# Antibody swaps against a Fibrobacter DUF4258 protein

The target is a DUF4258 domain-containing protein from Fibrobacter: MNIKISEHAKQRMDERGVSEEQVRNFFDSNEPISYWKISDFDNSVILVDTVFDGCKFRLVYNALTDTLITLFPRR

The starting antibody Fv, with heavy (HC) and light (LC) chains each numbered sequentially: VH: QVQLQQSGPRLVRPSQTLSLTCAISGDSISSGKAYWSWIRQSPSRGLEWLGRTYGNPDYENDYAVSVKSRITVNPDTSRNQFTLQLNSVTPEDTALYYCARGEVDLGERRYAFGAYWGQGTLVTVSS VL: QSALTQPASVSGSPGQSITISCTGTSSDIGSGIFLNWYQQHPDKAPKVLLYEVSKRPSGVSSRFSGSKSGNTASLTISGLQAEDQADYHCSSAAGGSTWVFGGGTKLTVL

Predicted structure:
């Protein structure tokens, strides 16, 4: 399945050196998810933690629209 | 086939700690495709979600506000099980306790809370 | 905590369709899609019937369908059968990464 990537998410990915291929492979793979939760603010949104190139990220994903909304680094 | 087998004492005295175990077969607690919850059921409150773990002790659990000060859910990857500890119990904690497995599968876009349930453990809190 | 409101009981005859409602708020049912329905027979654990409002797990009859409008979710059982006599619960994600349940609905098949 092809996840949609918002223009905002693409911009953040460019700033952080994360490729669309990395994101699509993550969402299309059956790799383990170390942590996820439903957003405190929007019950259609889940937060998913993963690692790209050794750096931790939190992905903001809208499950209703199958869209990556944004991502940001985590400590 | 995933199965959840519960164990633990049926009678607990007030002020003590209620402890229950949920053993998992047919899946790994650390698979990364599931989360593991405790739910209880009583005539006065119906079904009540208590908390969950994602199967990794290094990550925070989520707990219901009503029990957050008294509850701990501990995953045990070496035994493929998870436990409930509920401190300082009162008779209002008398209930049928269930463990349950929820699914999170990004590849299949499947997010199902409570897809598999344990058999239930009736715990009575009384002196 | 925030309770989802279900009718205490509903009844129907074999072959009929019935609908069970589950009403919450804009902060649980109204704001998202993480809403489930469970069937519970006496002395048994709940069994998931529907997840994400209307999705059926493998092995659940297509007689069970779900929908949501505003803050109200609905479970519809068509072609009612005797074995459908059970308790039915709704649940939803709620704020703060929590989950809430409805009070349950006893379905009687007459």
């Amino acid at each position: 399945m092809n996840i949609k990537i918002s223009e905002h998410a693409k911009q953040r990915m460019d700033e952080r050196g994360v490729s669309e291929e990395q994101v699509r492979n993550f969402f299309d793979s059956n790799e383990p998810i170390s942590y996820w939760k439903i957003s405190d603010f929007d019950n259609s949104v889940i937060l998913v933690d993963t690692v790209f190139d050794g750096c931790k990220f939190r992905l903001v994903y809208n499950a209703l629209t199958d869209t990556l909304i944004t991502l940001f680094p985590r400590r | 086939q995933v199965q959840l087998q519960q164990s633990g004492p049926r009678l607990v005295r007030p002020s003590q700690t209620l402890s229950l175990t949920c053993a998992i077969s047919g899946d790994s607690i650390s698979s990364g495709k599931a989360y593991w919850s405790w739910i209880r059921q009583s005539p006065s409150r119906g079904l009540e979600w208590l908390g969950r773990t994602y199967g990794n002790p290094d990550y925070e659990n989520d707990y219901a506000v009503s029990v957050k000060s008294r509850i701990t859910v501990n995953p045990d990857t070496s035994r493929n099980q998870f436990t409930l500890q509920l401190n300082s119990v009162t008779p209002e904690d008398t209930a049928l306790y269930y463990c349950a497995r929820g699914e999170v599968d990004l590849g299949e876009r499947r997010y199902a809370f409570g897809a598999y349930w344990g058999q239930g453990t009736l715990v009575t809190v009384s002196s | 905590q925030s309770a989802l409101t279900q009718p205490a009981s509903v009844s129907g005859s074999p072959g009929q369709s019935i609908t069970i409602s589950c009403t919450g708020t804009s902060s649980d049912i109204g704001s998202g899609i993480f809403l489930n329905w469970y069937q519970q027979h006496p002395d048994k654990a709940p069994k998931v019937l529907l997840y994400e409002v209307s999705k059926r797990p493998s092995g659940v009859s297509s007689r069970f369908s779900g929908s949501k409008s505003g803050n109200t979710a609905s479970l519809t059982i068509s072609g009612l059968q005797a074995e459908d006599q059970a308790d039915y619960h709704c649940s939803s994600a709620a704020g703060g990464s929590t989950w809430v349940f409805g009070g349950g609905t006893k379905l009687t098949v007459l």

All structures and outcomes here come from computational predictions, not measurements.

## HC Y35W

Does a bigger ring at HC 35 help? Predicted binding is essentially unchanged. Tryptophan keeps tyrosine's contact with target W36, hydrogen-bonds to its backbone and reaches target I38, without a clear benefit. The starting design remains the current lead.

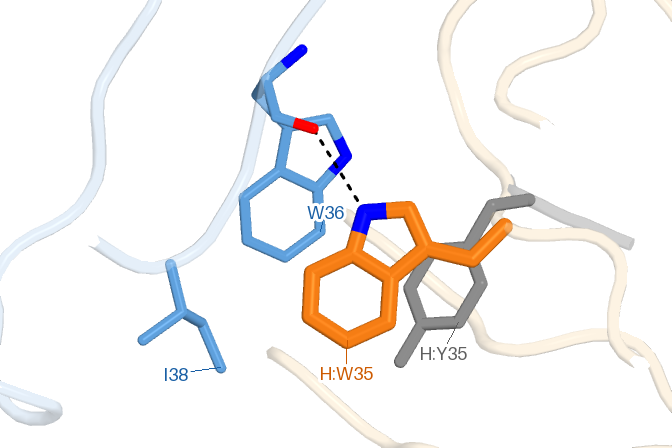
HC Y35W near target W36 and I38, with the old side chain gray, the new one orange and target residues blue. These views use one predicted model apiece and draw its polar contacts as dashes; some don't hold up in repeat predictions, and the text doesn't count them.

## HC S31R, HC Y59Q and LC S97N

What do these swaps do together? They bring a predicted gain, and this mutant becomes the current lead. HC Q59 trades contact with target S34 for a hydrogen bond to the target's W36 backbone. LC N97 drops a bond to target D40 but rests against target K37, while HC 31 stays peripheral. No swap can be credited alone.

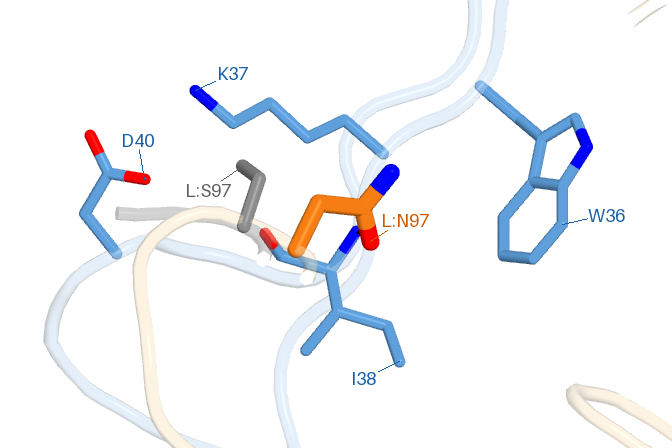
LC S97N near target K37, I38 and D40.

## HC Q59Y

What if HC 59 returns to tyrosine? Predicted binding is reduced. Both residues lean on target Y35, but only glutamine bonds to the target's W36 backbone, which may explain its advantage in this setting.

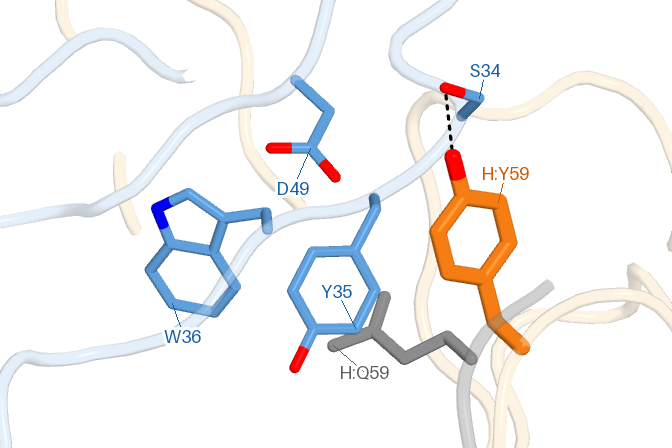
HC Q59Y near target S34, Y35, W36 and D49.

## HC Q59A, LC D28N and LC F34L

How does this trio fare? It suffers a large predicted loss. HC A59 cannot make glutamine's hydrogen bond, and LC L34 loses phenylalanine's contacts with target S44 and I46. LC 28 keeps its backbone bond to target N43, so the two smaller side chains are the likelier causes.

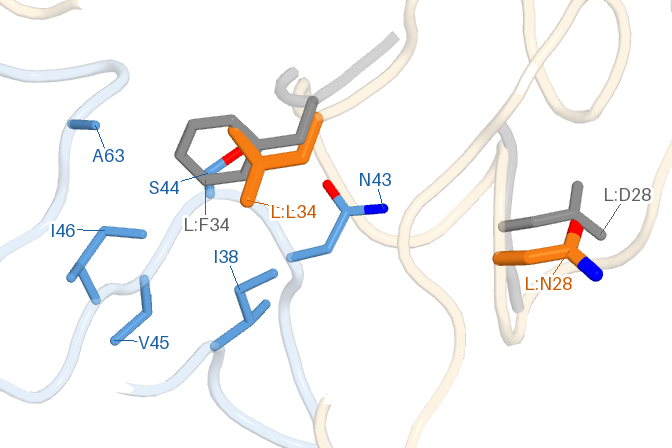
LC F34L and D28N near target I38, N43, S44 and I46.

## HC Y35Q

Does glutamine suit HC 35? Predicted binding is improved, and the swap joins the current lead. Glutamine still lies against target W36 and adds a hydrogen bond to its backbone, while HC Q59 loses its own. HC K33 gains a salt bridge to target E31. Tryptophan also bonded to that backbone, so the benefit may come from a slimmer side chain letting the loop resettle.

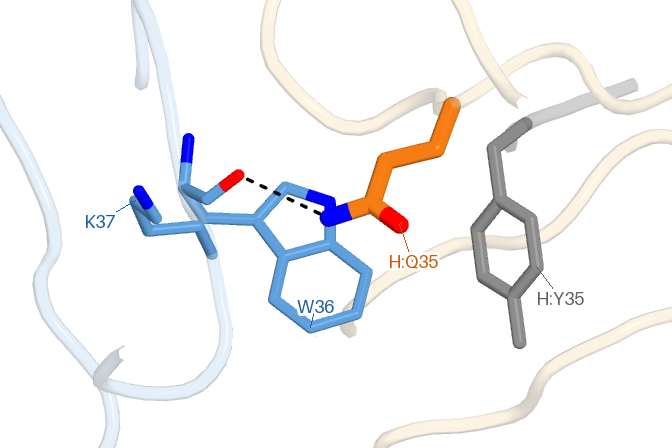
HC Y35Q near target W36 and K37.

## HC R109K, HC Y111F and LC G32R

What follows from two conservative swaps and a new arginine? Predicted binding is sharply reduced. In the current lead, HC R109 pairs with target D66, and both it and HC Y111 hydrogen-bond to target Y61. Disturbing that network may matter, but the mutant cannot be placed reliably enough to tell.

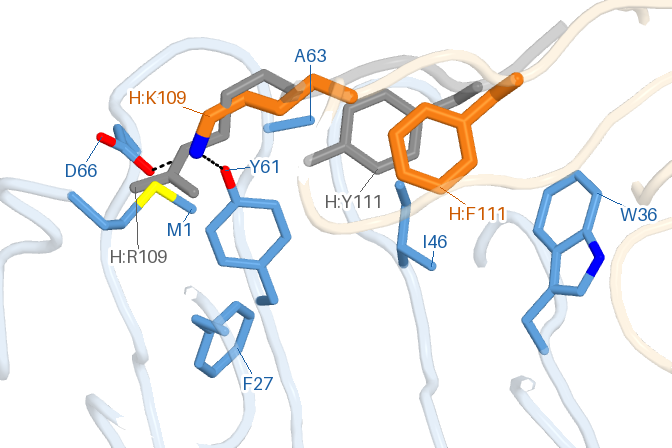
HC R109K and Y111F near target M1, I46, Y61 and D66.

## HC G32V and HC Y54Q

What about adding bulk at HC 32 while removing the ring at HC 54? The predicted loss is large. Valine meets target I33 and S34, and glutamine exchanges contact with target K37 for a bond to the target's W36 backbone. Elsewhere, HC L106, G107 and R109 lose contacts, suggesting that their loop is disturbed.

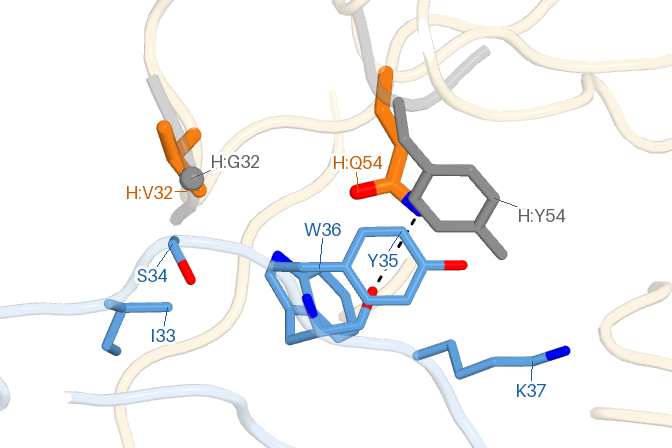
HC G32V and Y54Q along target I33 to K37.

## HC Q59Y and HC A112V

How does tyrosine at HC 59 do alongside valine at HC 112? The pair yields a predicted gain and is carried forward. Tyrosine keeps contact with target Y35 and hydrogen-bonds to target S34 and D49; valine, like alanine, makes no lasting target contact.

The same tyrosine swap hurt earlier. Perhaps HC Q59 became dispensable once HC Q35 took over its bond to target W36, though an indirect effect of valine is also possible.

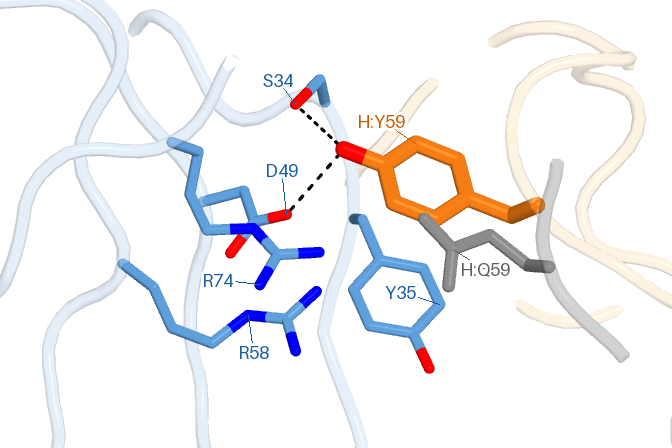
HC Q59Y near target S34, Y35 and D49.

## LC L35V

Does shortening LC 35 matter? Predicted binding stays about level, so the current lead stands. Neither side chain steadily engages the target, and the loss of neighboring backbone bonds to target N43 and S44 has little apparent cost.

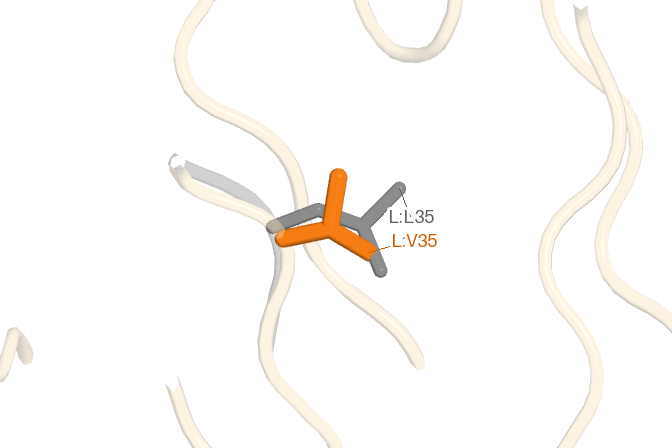
LC L35V, with no target residue close enough to draw.

## HC Y59W

Can tryptophan stand in at HC 59? The result is a predicted loss. Tyrosine's contacts with target S34, Y35 and D49 disappear, probably because the larger ring fits poorly and lacks the hydroxyl.

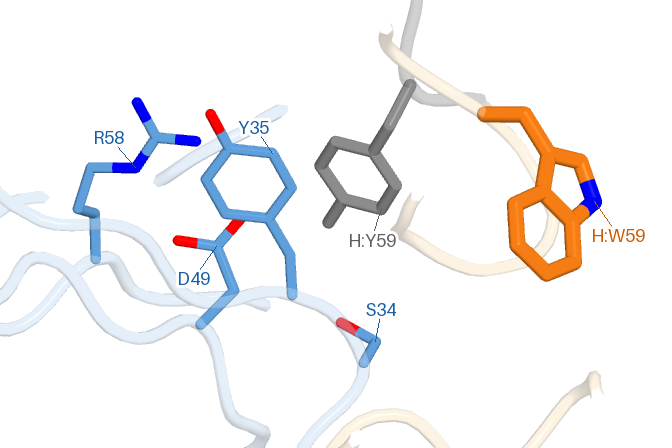
HC Y59W near target S34, Y35 and D49.

## HC D105S, HC R109E and LC S31R

What happens when several charges change? Predicted binding is greatly reduced, and the antibody shifts on the target. HC 105 loses its bond to target N30, and LC 31 switches from target N43 to the F41 backbone. HC 109 loses its salt bridge to target D66, which plausibly repels glutamate, though that swap is not tested alone.

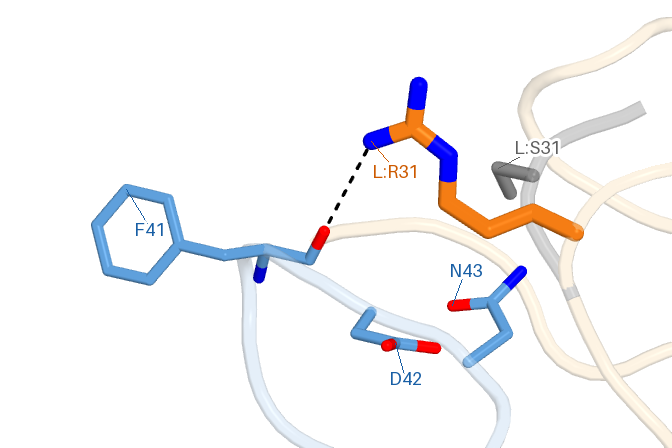
LC S31R near target F41, D42 and N43.

## HC D105N

Is a neutral amide enough at HC 105? Predicted binding is reduced. Despite its similar shape, asparagine loses the hydrogen bond to target N30, and HC K33 also lets go of that residue. Aspartate's charge may help organize this patch.

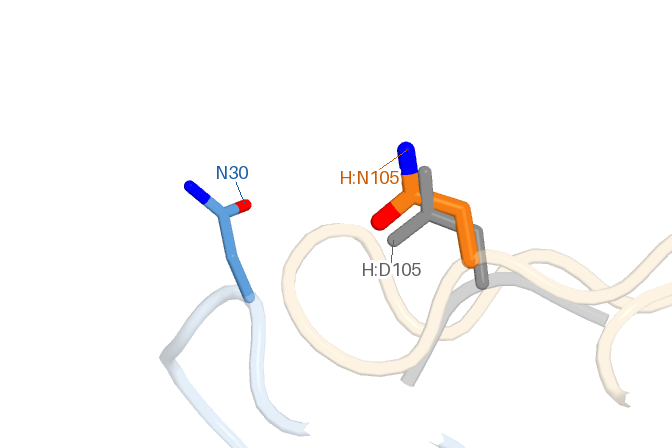
HC D105N near target N30.

## HC E103W

What does a large aromatic do at HC 103? It leaves predicted binding much the same and is not kept. Like glutamate, tryptophan only grazes target W36.

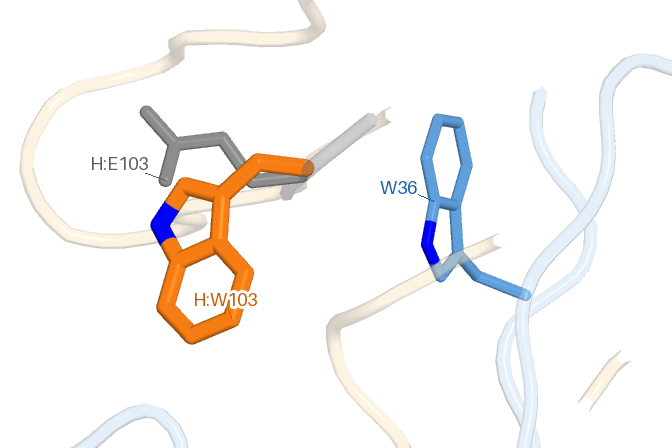
HC E103W near target W36.

## LC S31T

Does an extra methyl at LC 31 register? There is no clear predicted gain or loss, so serine stays. Threonine gives up the hydrogen bond to target N43, suggesting that this bond contributes little.

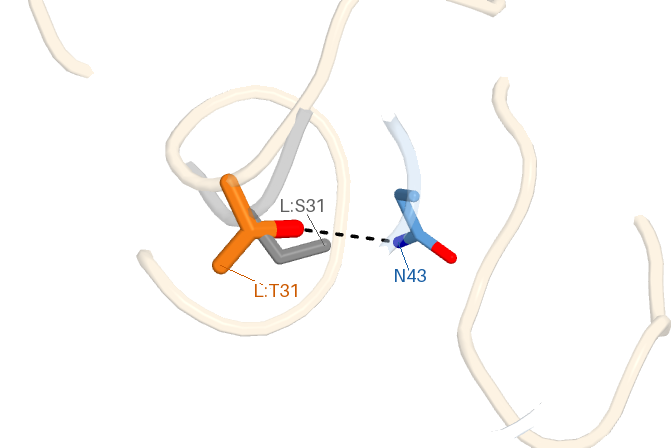
LC S31T near target N43.

## HC V104P and LC N97Q

How do a proline and a longer amide combine? They produce a large predicted loss. HC P104 still contacts target W36, and LC Q97 even adds a bond to target D40, so their own contacts don't explain it. Proline may strain its loop, and HC K33 and Y59 lose contacts elsewhere.

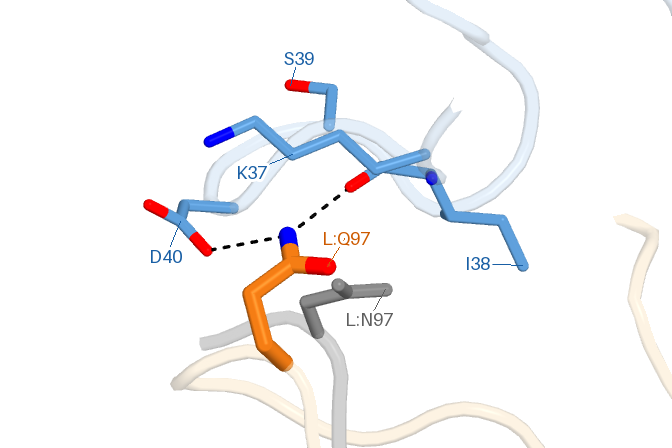
LC N97Q near target K37, I38 and D40.

## HC S31R, HC Y35Q, HC A112V and LC S97N together

The best design overall carries these swaps, with HC Y59 restored, and shows a large predicted gain over the start.

Its sequence: VH: QVQLQQSGPRLVRPSQTLSLTCAISGDSISRGKAQWSWIRQSPSRGLEWLGRTYGNPDYENDYAVSVKSRITVNPDTSRNQFTLQLNSVTPEDTALYYCARGEVDLGERRYVFGAYWGQGTLVTVSS VL: QSALTQPASVSGSPGQSITISCTGTSSDIGSGIFLNWYQQHPDKAPKVLLYEVSKRPSGVSSRFSGSKSGNTASLTISGLQAEDQADYHCSSAAGGNTWVFGGGTKLTVL

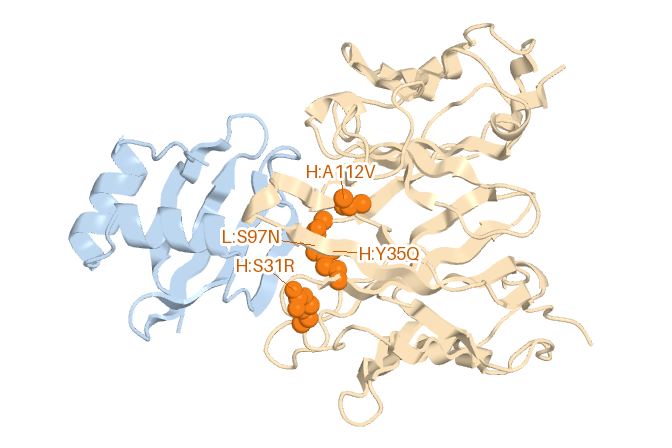
The final complex, with the target pale blue, the binder pale orange and side chains that differ from the start as orange spheres.

## What this target wants

Along the target's S34 to I38 strand, the predictions favor glutamine over an aromatic at HC 35, bonding to the target's W36 backbone. With that glutamine and HC V112 present, they favor tyrosine at HC 59, reaching target S34 and D49. HC Y54 and V104 and LC N97 and W99 line the same strand.

The modelled interface also rests on hydrophobic side chains: HC L106 against target F26 and F27, HC Y111 against target I46 and Y61, and LC F34 against target I38 and I46. Its polar anchors include aspartate at HC 105 for target N30, lysine at HC 33 for target E31, and arginine at HC 109 for target D66.

The predictions argue against tryptophan at HC 59 and asparagine at HC 105. Replacing HC Y54, R109 or Y111, shrinking LC F34 and putting proline at HC 104 also look risky, although that evidence comes only from combined swaps. An added hydrogen bond does not guarantee a predicted gain, so judge each swap together with what its neighbors keep or lose.